Mutating a helical minibinder against a host attachment protein

The starting design was a 90-residue minibinder modelled with its third and fourth helices lying against the target, a host attachment protein from Atribacteria bacterium (the sequence may be just one domain of it).

Target sequence: MEKLFGLWVDHEKAIIVSLIDGSHKVTNVESDIEGRFRLKGGSRSNTPWGIQSATSESKRDFRYIKHLNIYFQHIIDLLKDAKQIYIFGPGEAKFELKKKIEKNNILLDKISDIETTDKLTEPQIVAKVKKYFEEE

Starting binder: SEYRRRRIRLLREIKRLFERIIEIVERDPEEAKRLLEEIERVAQGLESGVREQIFVMARHALRVIDRGDYEKAIKALKKGVRMVERFIAQ

Computed backbone of the complex, before any changes:
């Protein structure tokens, strides 16, 4: 059964709204990136050359990218039955997700709109998705 | 600024192209599809976030026109006009 999906997405979480027969279902996906990668500020005084600091930063970047890809893949797995996908959100995550979706043969033609928005509450997101598909 | 004036001029052209497509799509869907390609060409001159939003809308409208669902195409194209109007107001 093919479904209509709207989702709000940033790098920390996605709020996915599927529409079914006049009702809706909300699924939240969290990246856990903020909790895992927040931190650590570099301390330059701990490395004689900065080479180890650069190497540590490259390892954190690789792990960050790996976790980000896991997060996006989780979102994509939830969209596998999509007839149409409406994506929105405040920053670059939606465009990064779009690129990953477009590598999927089943989903690549399903995105009907991508929209930059401010941060929204879950009720606002649900209302926005319902309105978007009612206007189709 | 020169950048802002050029940006607004490109957006106004894209708005006019969307409006023209709405006007003709039922009687000349092949011309409508050519005008959607022109929208993509004009949008190349815009910043990447705006360009990508216009590309997605234009490609969606093209797929809807290819299916022959002109009523849905017109609704999508009207969303395109509103999208461009928001960009002009920024």
């Amino acid at each position: 059964m093919e479904k209509l999906f709207g989702l709000w997405v940033d790098h920390e979480k996605a709020i996915i709204v599927s529409l079914i027969d006049g009702s809706h279902k909300v699924t939240n996906v969290e990246s856990d990136i903020e909790g895992r990668f927040r931190l650590k500020g570099g301390s330059r005084s701990n490395t004689p050359w900065g080479i180890q600091s650069a190497t540590s930063e490259s390892k954190r970047d690789f792990r960050y990218i790996k976790h980000l890809n896991i997060y996006f893949q989780h979102i994509i797995d939830l969209l596998k039955d999509a007839k149409q996908i409406y994506i929105f959100g405040p920053g670059e995550a939606k465009f990064e997700l779009k690129k990953k979706i477009e590598k999927n043969n089943i989903l690549l033609d399903k995105i009907s709109d991508i929209e930059t928005t401010d941060k929204l509450t879950e009720p606002q997101i649900v209302a926005k998705v319902k309105k978007y598909f009612e206007e189709e | 600024s020169e950048y802002r004036r050029r940006r607004i001029r490109l957006l106004r052209e894209i708005k006019r192209l969307f409006e023209r497509i709405i006007e003709i799509v039922e009687r000349d869907p092949e011309e409508a599809k050519r005008l959607l390609e022109e929208i993509e060409r004009v949008a190349q001159g815009l910043e990447s976030g705006v360009r990508e939003q216009i590309f997605v809308m234009a490609r969606h409208a093209l797929r809807v026109i290819d299916r022959g669902d002109y009523e849905k195409a017109i609704k999508a194209l009207k969303k395109g006009v509103r999208m461009v109007e928001r960009f002009i107001a920024q």

On the binder's helix 3, E52, Q53, V56, H60 and R63 ran across the target's F95, K98 and the stretch from D109 to T116. On helix 4, K72 hydrogen-bonded to the target's Q84, while K75, K79, R82 and R86 faced a patch made of the target's E115, Y132, E135 and E136.

The structures and binding outcomes described here all came from a prediction model, and none was measured. In each round, a script mutated the running best, and the variant was compared with it. All mutations were in the binder.

Round 1. K79H was expected to hurt binding badly. On helix 4, K79 had lain against the target's Y132 and E135, hydrogen-bonded to the backbone of Y132 and formed a salt bridge with E136. With histidine there, the model could not place the binder reliably. Histidine is shorter and mostly uncharged, so it probably could not stand in for lysine at this acidic patch.

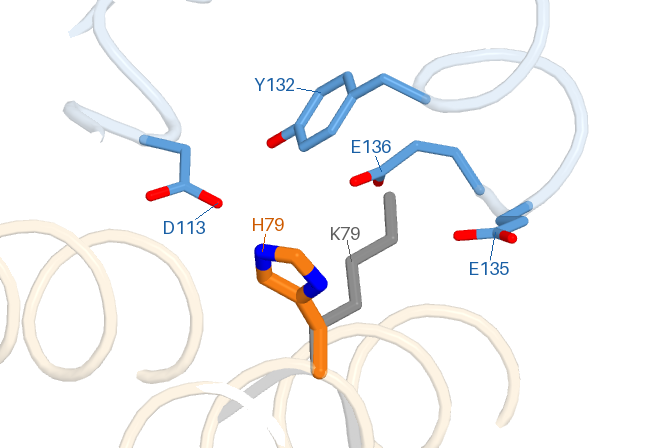
K79H laid onto the earlier pose near the target's D113, Y132, E135 and E136, with the old side chain in gray, the new one in orange and target residues in blue. Each close-up shows one of several predicted models, with close polar atoms joined by dashes; the text follows the consensus of the predictions, so the two can differ.

Round 2. I21A+L62R left the score about level. Neither position, on helices 1 and 3 respectively, made lasting contact with the target before or after, which may explain why such different side chains mattered so little. The starting design remained the running best.

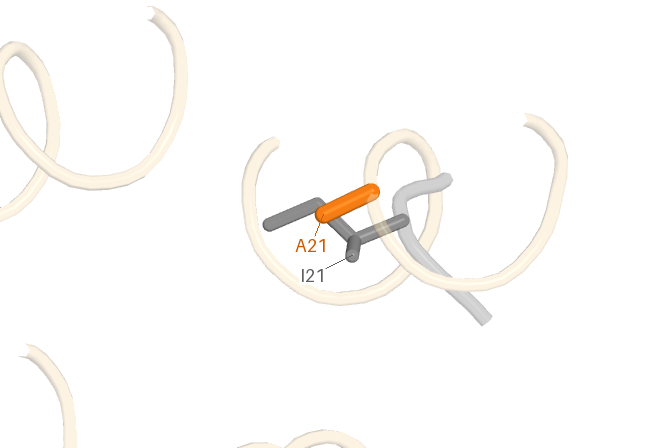
I21A, with no target residue near enough to be drawn.

Round 3. G49M+K79H was strongly disfavored by the calculation. G49, on helix 3, had only grazed the target's F95, and the variant had no dependable pose in which to judge the methionine. K79H had done comparable damage alone, so all this showed of G49M was that it offered no rescue.

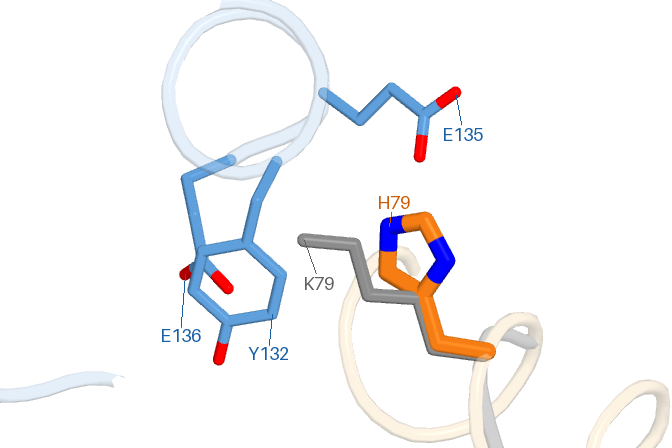
K79H overlaid on the earlier pose, beside the target's Y132, E135 and E136.

Round 4. K79L was expected to reduce affinity sharply, and the binder's placement became uncertain. Leucine could in principle rest against the target's Y132, but it can supply neither lysine's hydrogen bond nor its salt bridge to E136. A greasy side chain alone did not appear to be enough.

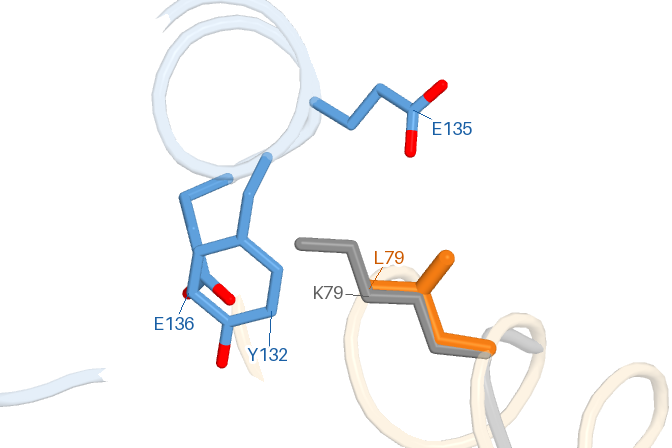
K79L set on the earlier pose, with the target's Y132, E135 and E136.

Round 5. K79R was superior by the score. Arginine kept the salt bridge to the target's E136 and added one to D113. It hydrogen-bonded to Y132 and packed against Y132 and E136, giving up lysine's contact with E135. Its long reach and broad, positively charged tip plausibly suited a spot between acidic side chains. This variant became the running best.

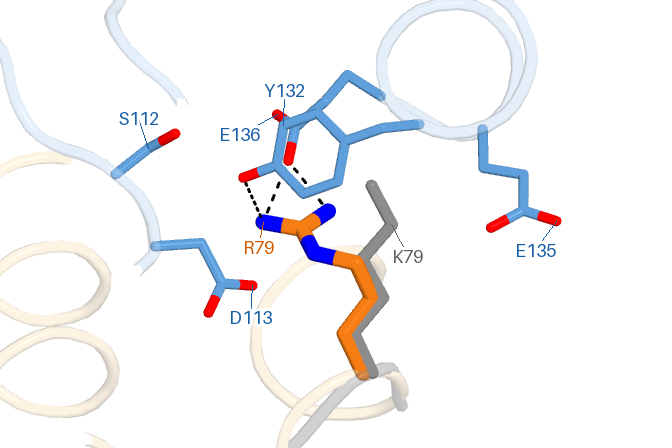
K79R among the target's S112, D113, Y132, E135 and E136.

Round 6. With R79Q, the design was far inferior by the score. The model no longer settled on a binding mode. Glutamine can donate hydrogen bonds, but it is shorter and neutral and cannot reproduce the salt bridges to the target's D113 and E136. Together with histidine and leucine, it suggested that this position needed a long, positive side chain.

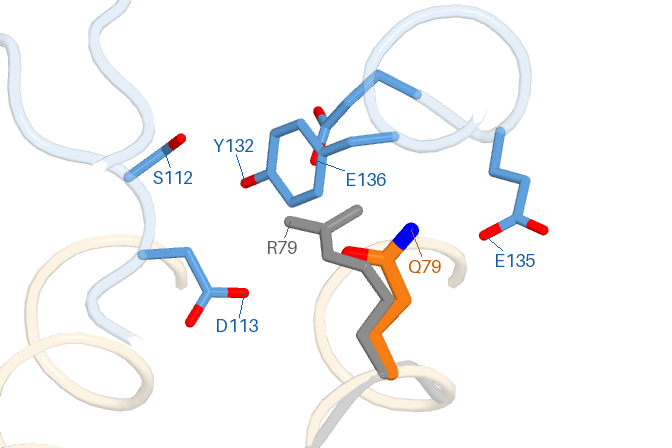
R79Q superimposed on the earlier pose, near the target's S112, D113, Y132, E135 and E136.

Round 7. The calculation heavily disfavored Q53N. On helix 3, Q53 had nestled against the target's F95, I114 and E115 while hydrogen-bonding to both the backbone and side chain of T116. Asparagine carries the same amide on an arm one carbon shorter, yet it gave no trustworthy pose. Hydrogen bonds depend closely on distance and angle, so the amide probably fell short of its partner.

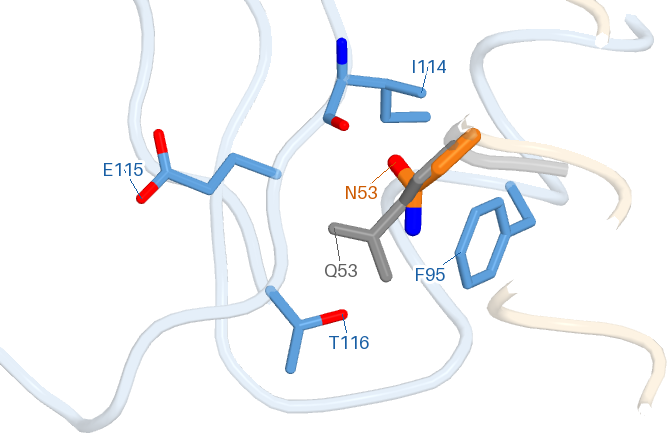
Q53N with the target's F95, I114, E115 and T116.

Round 8. H60L+R79E was expected to hurt a great deal, and the model lost its confidence in the complex. H60, on helix 3, had rested on the target's S112. Glutamate at 79 would bring a negative charge toward the target's D113 and E136, a likely source of repulsion, but the effect of H60L could not be separated from it.

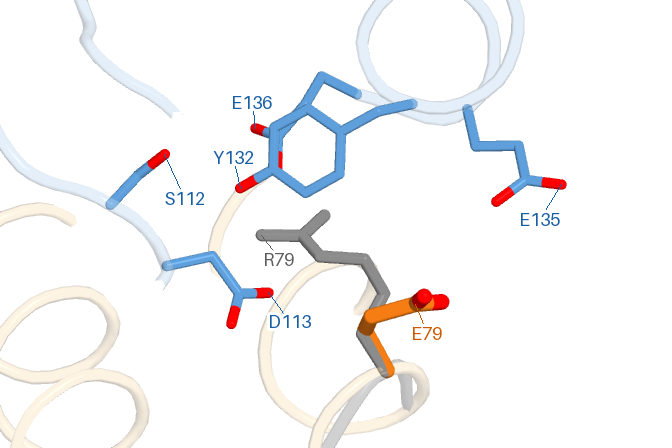
R79E placed on the earlier pose, facing the target's S112, D113, Y132, E135 and E136.

Round 9. A large drop in affinity was predicted for V56L. V56 had sat in the middle of helix 3's contact face, against the target's K98, D113 and I114. Leucine is also hydrophobic, but it is larger and branches farther from the backbone, and no reliable pose emerged with it. The space seemed to be a close fit for valine.

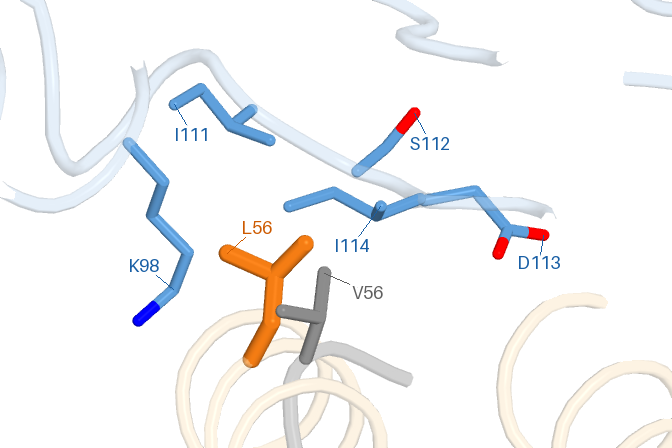
V56L beside the target's K98, I111, S112, D113 and I114.

Round 10. K75R was expected to enhance affinity. The lysine on helix 4 had simply leaned on the target's E136. Arginine kept that contact and added hydrogen bonds to the backbone of E135 and E136, the last residues of the target chain, probably helped by the extra donors on its tip. The binder's H60 also gained a hydrogen bond to E136. The running best now carried K79R+K75R.

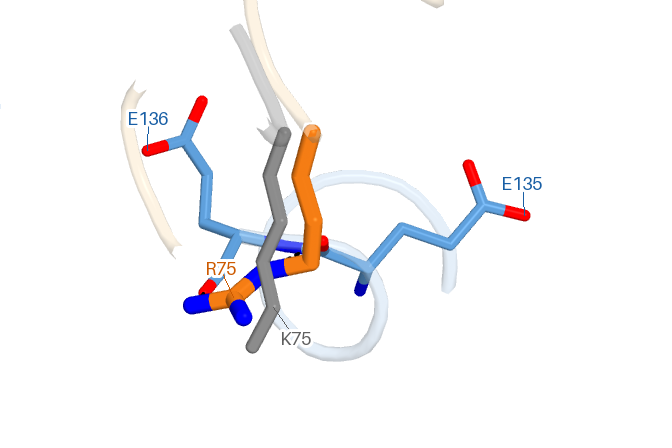
K75R next to the target's E135 and E136.

Round 11. E52R+V56W came out far inferior by the score, with no well-defined pose. E52, on helix 3, had packed against the target's F95 and formed a salt bridge with K98, while V56 by now also touched I111. Arginine would put like charges together, and tryptophan would crowd a site where even leucine had fared poorly. Either could have been responsible.

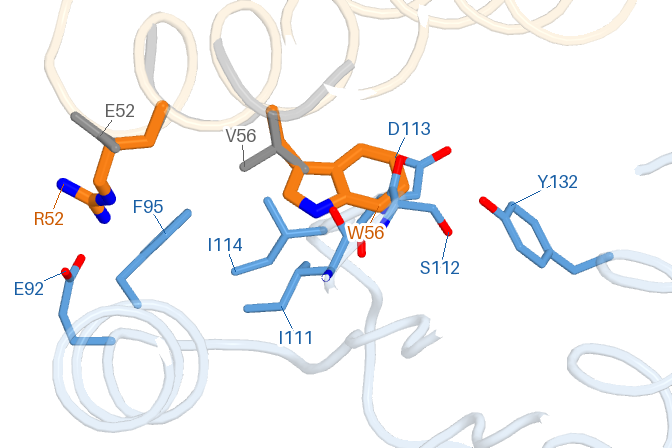
E52R+V56W laid onto the earlier pose, with the target's E92, F95, I111, S112, D113, I114 and Y132.

Round 12. V56L+K72N was strongly disfavored, and again the model could not position the binder with confidence. In the running best, K72 had a hydrogen bond to the target's Q84 and a salt bridge to E136, which a neutral asparagine could not fully replace. However, V56L had already been very costly alone, so the importance of K72 stayed unresolved.

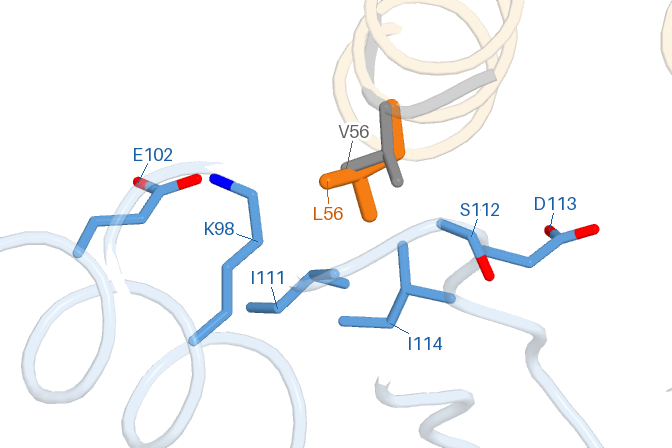
V56L overlaid on the earlier pose, among the target's K98, E102, I111, S112, D113 and I114.

Round 13. R63K+R75Q was expected to reduce affinity greatly. R63, on helix 3, had hydrogen-bonded to the backbone of the target's D109 and I111 and formed a salt bridge with D109. Lysine kept only the packing and the backbone bond at D109. Glutamine at 75 lost the backbone bonds to the target's E135 and E136 and merely brushed E135. Elsewhere, the binder's H60 lost its hydrogen bond to E136, and K72 its bond to Q84. Both arginines appeared useful for holding several partners at once, though the loss could not be divided between them.

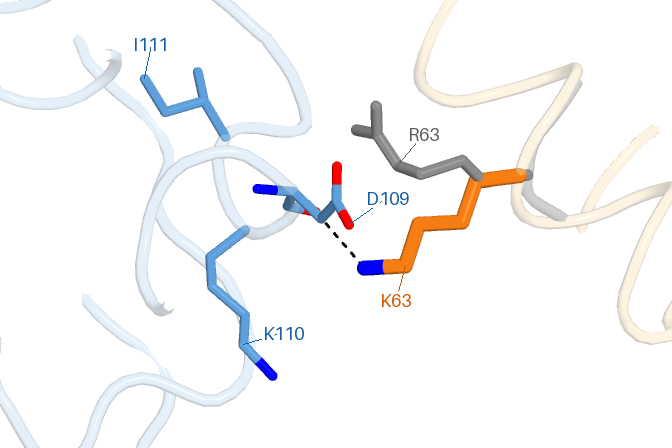
R63K with the target's D109, K110 and I111.

Round 14. E52N was inferior by the score. Asparagine still packed against the target's F95, but the salt bridge to K98 was gone. That pointed to the negative charge as a real part of this position's contribution.

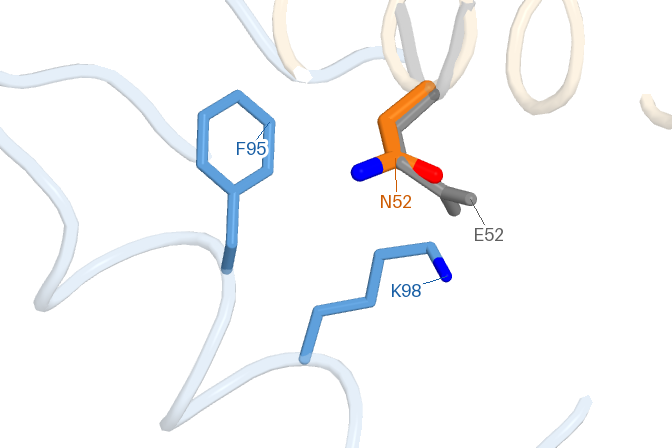
E52N near the target's F95 and K98.

Round 15. E52V was expected to hurt severely and left the binder without a convincing pose. Valine, like asparagine, cannot form a salt bridge with the target's K98. It also has no polar group and branches close to the backbone, which may be why it fared worse, though there were no modelled contacts to confirm this.

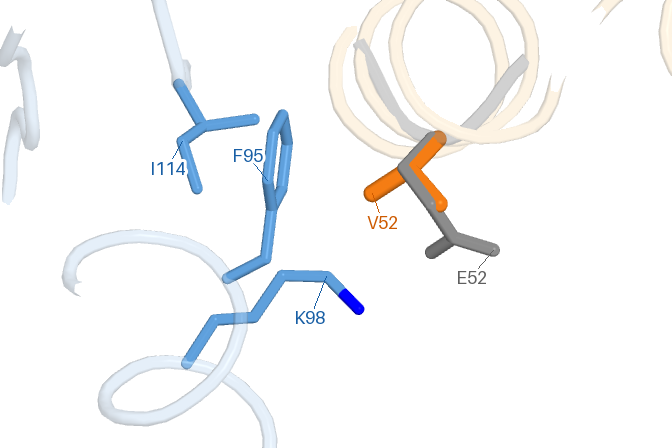
E52V set on the earlier pose, beside the target's F95, K98 and I114.

Round 16. The calculation favored R59Q+A76V. Position 59, on helix 3, had no persistent target contact as either residue. On helix 4, valine at 76 just reached the target's E136, where alanine had made no steady contact. The binder's K72 began packing against E136 and lost its hydrogen bond to Q84. These small shifts did not clearly explain the gain, and neither mutation was tested alone. Both joined the running best.

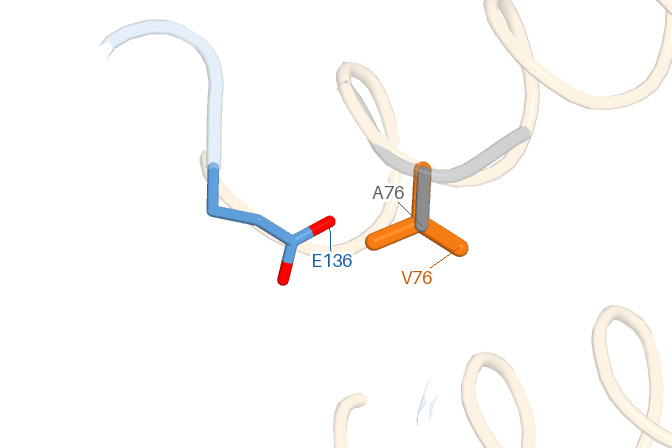
A76V next to the target's E136.

Round 17. H60T was expected to weaken binding considerably. Histidine had packed against the target's S112 and hydrogen-bonded to E136. Threonine stayed on S112 and bonded to its backbone, but lost the link to E136. The binder's V56 also lost contact with I111, K72 stopped packing against E136, and R75 lost its bond to that residue's backbone. Histidine's longer reach may have helped hold the two parts of the site together.

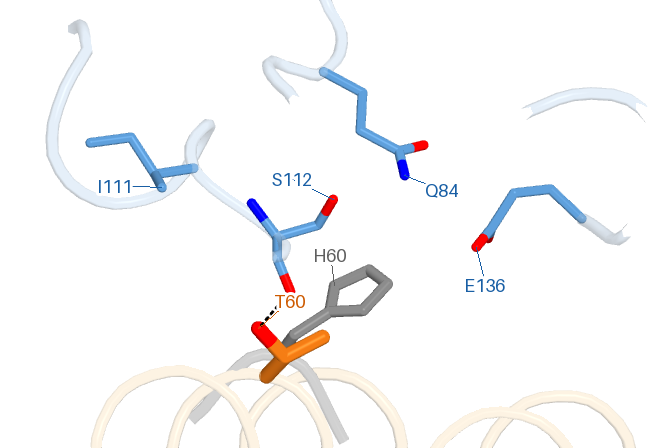
H60T with the target's Q84, I111, S112 and E136.

The best design overall came from round 16. It carried R59Q+K75R+A76V+K79R and was far superior to the starting design by the score, with a confidently predicted interface.

Final binder: SEYRRRRIRLLREIKRLFERIIEIVERDPEEAKRLLEEIERVAQGLESGVREQIFVMAQHALRVIDRGDYEKAIRVLKRGVRMVERFIAQ

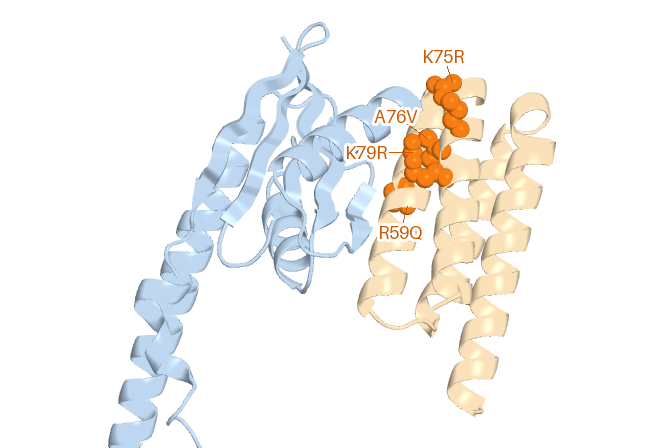
The whole final complex, with the target in pale blue, the binder in pale orange and the side chains that differ from the start as orange spheres.

For this target, the predictions favor a closely fitted helix 3. That means glutamate at binder position 52 to pair with the target's K98, glutamine at 53 to reach T116, and a compact valine at 56 against K98 and I111 through I114. Histidine is preferred to threonine at 60, where it links S112 and E136. Arginine at 63 suits the backbone of D109 and I111, although it was only changed alongside another mutation.

On helix 4, the predictions favor long, positive side chains around the target's acidic chain end. Arginine is preferred at 75, for the backbone of E135 and E136, and at 79, against Y132 and E136. The D113 salt bridge that arrived with R79 was absent from the final model, so it may be dispensable. The binder's K72 also pairs with E136, while Q59 and V76 are supported only as a pair. The changes the calculations argue against are removing the charge at 52 or 79, shortening the side chain at 53 or 60, and adding bulk at 56.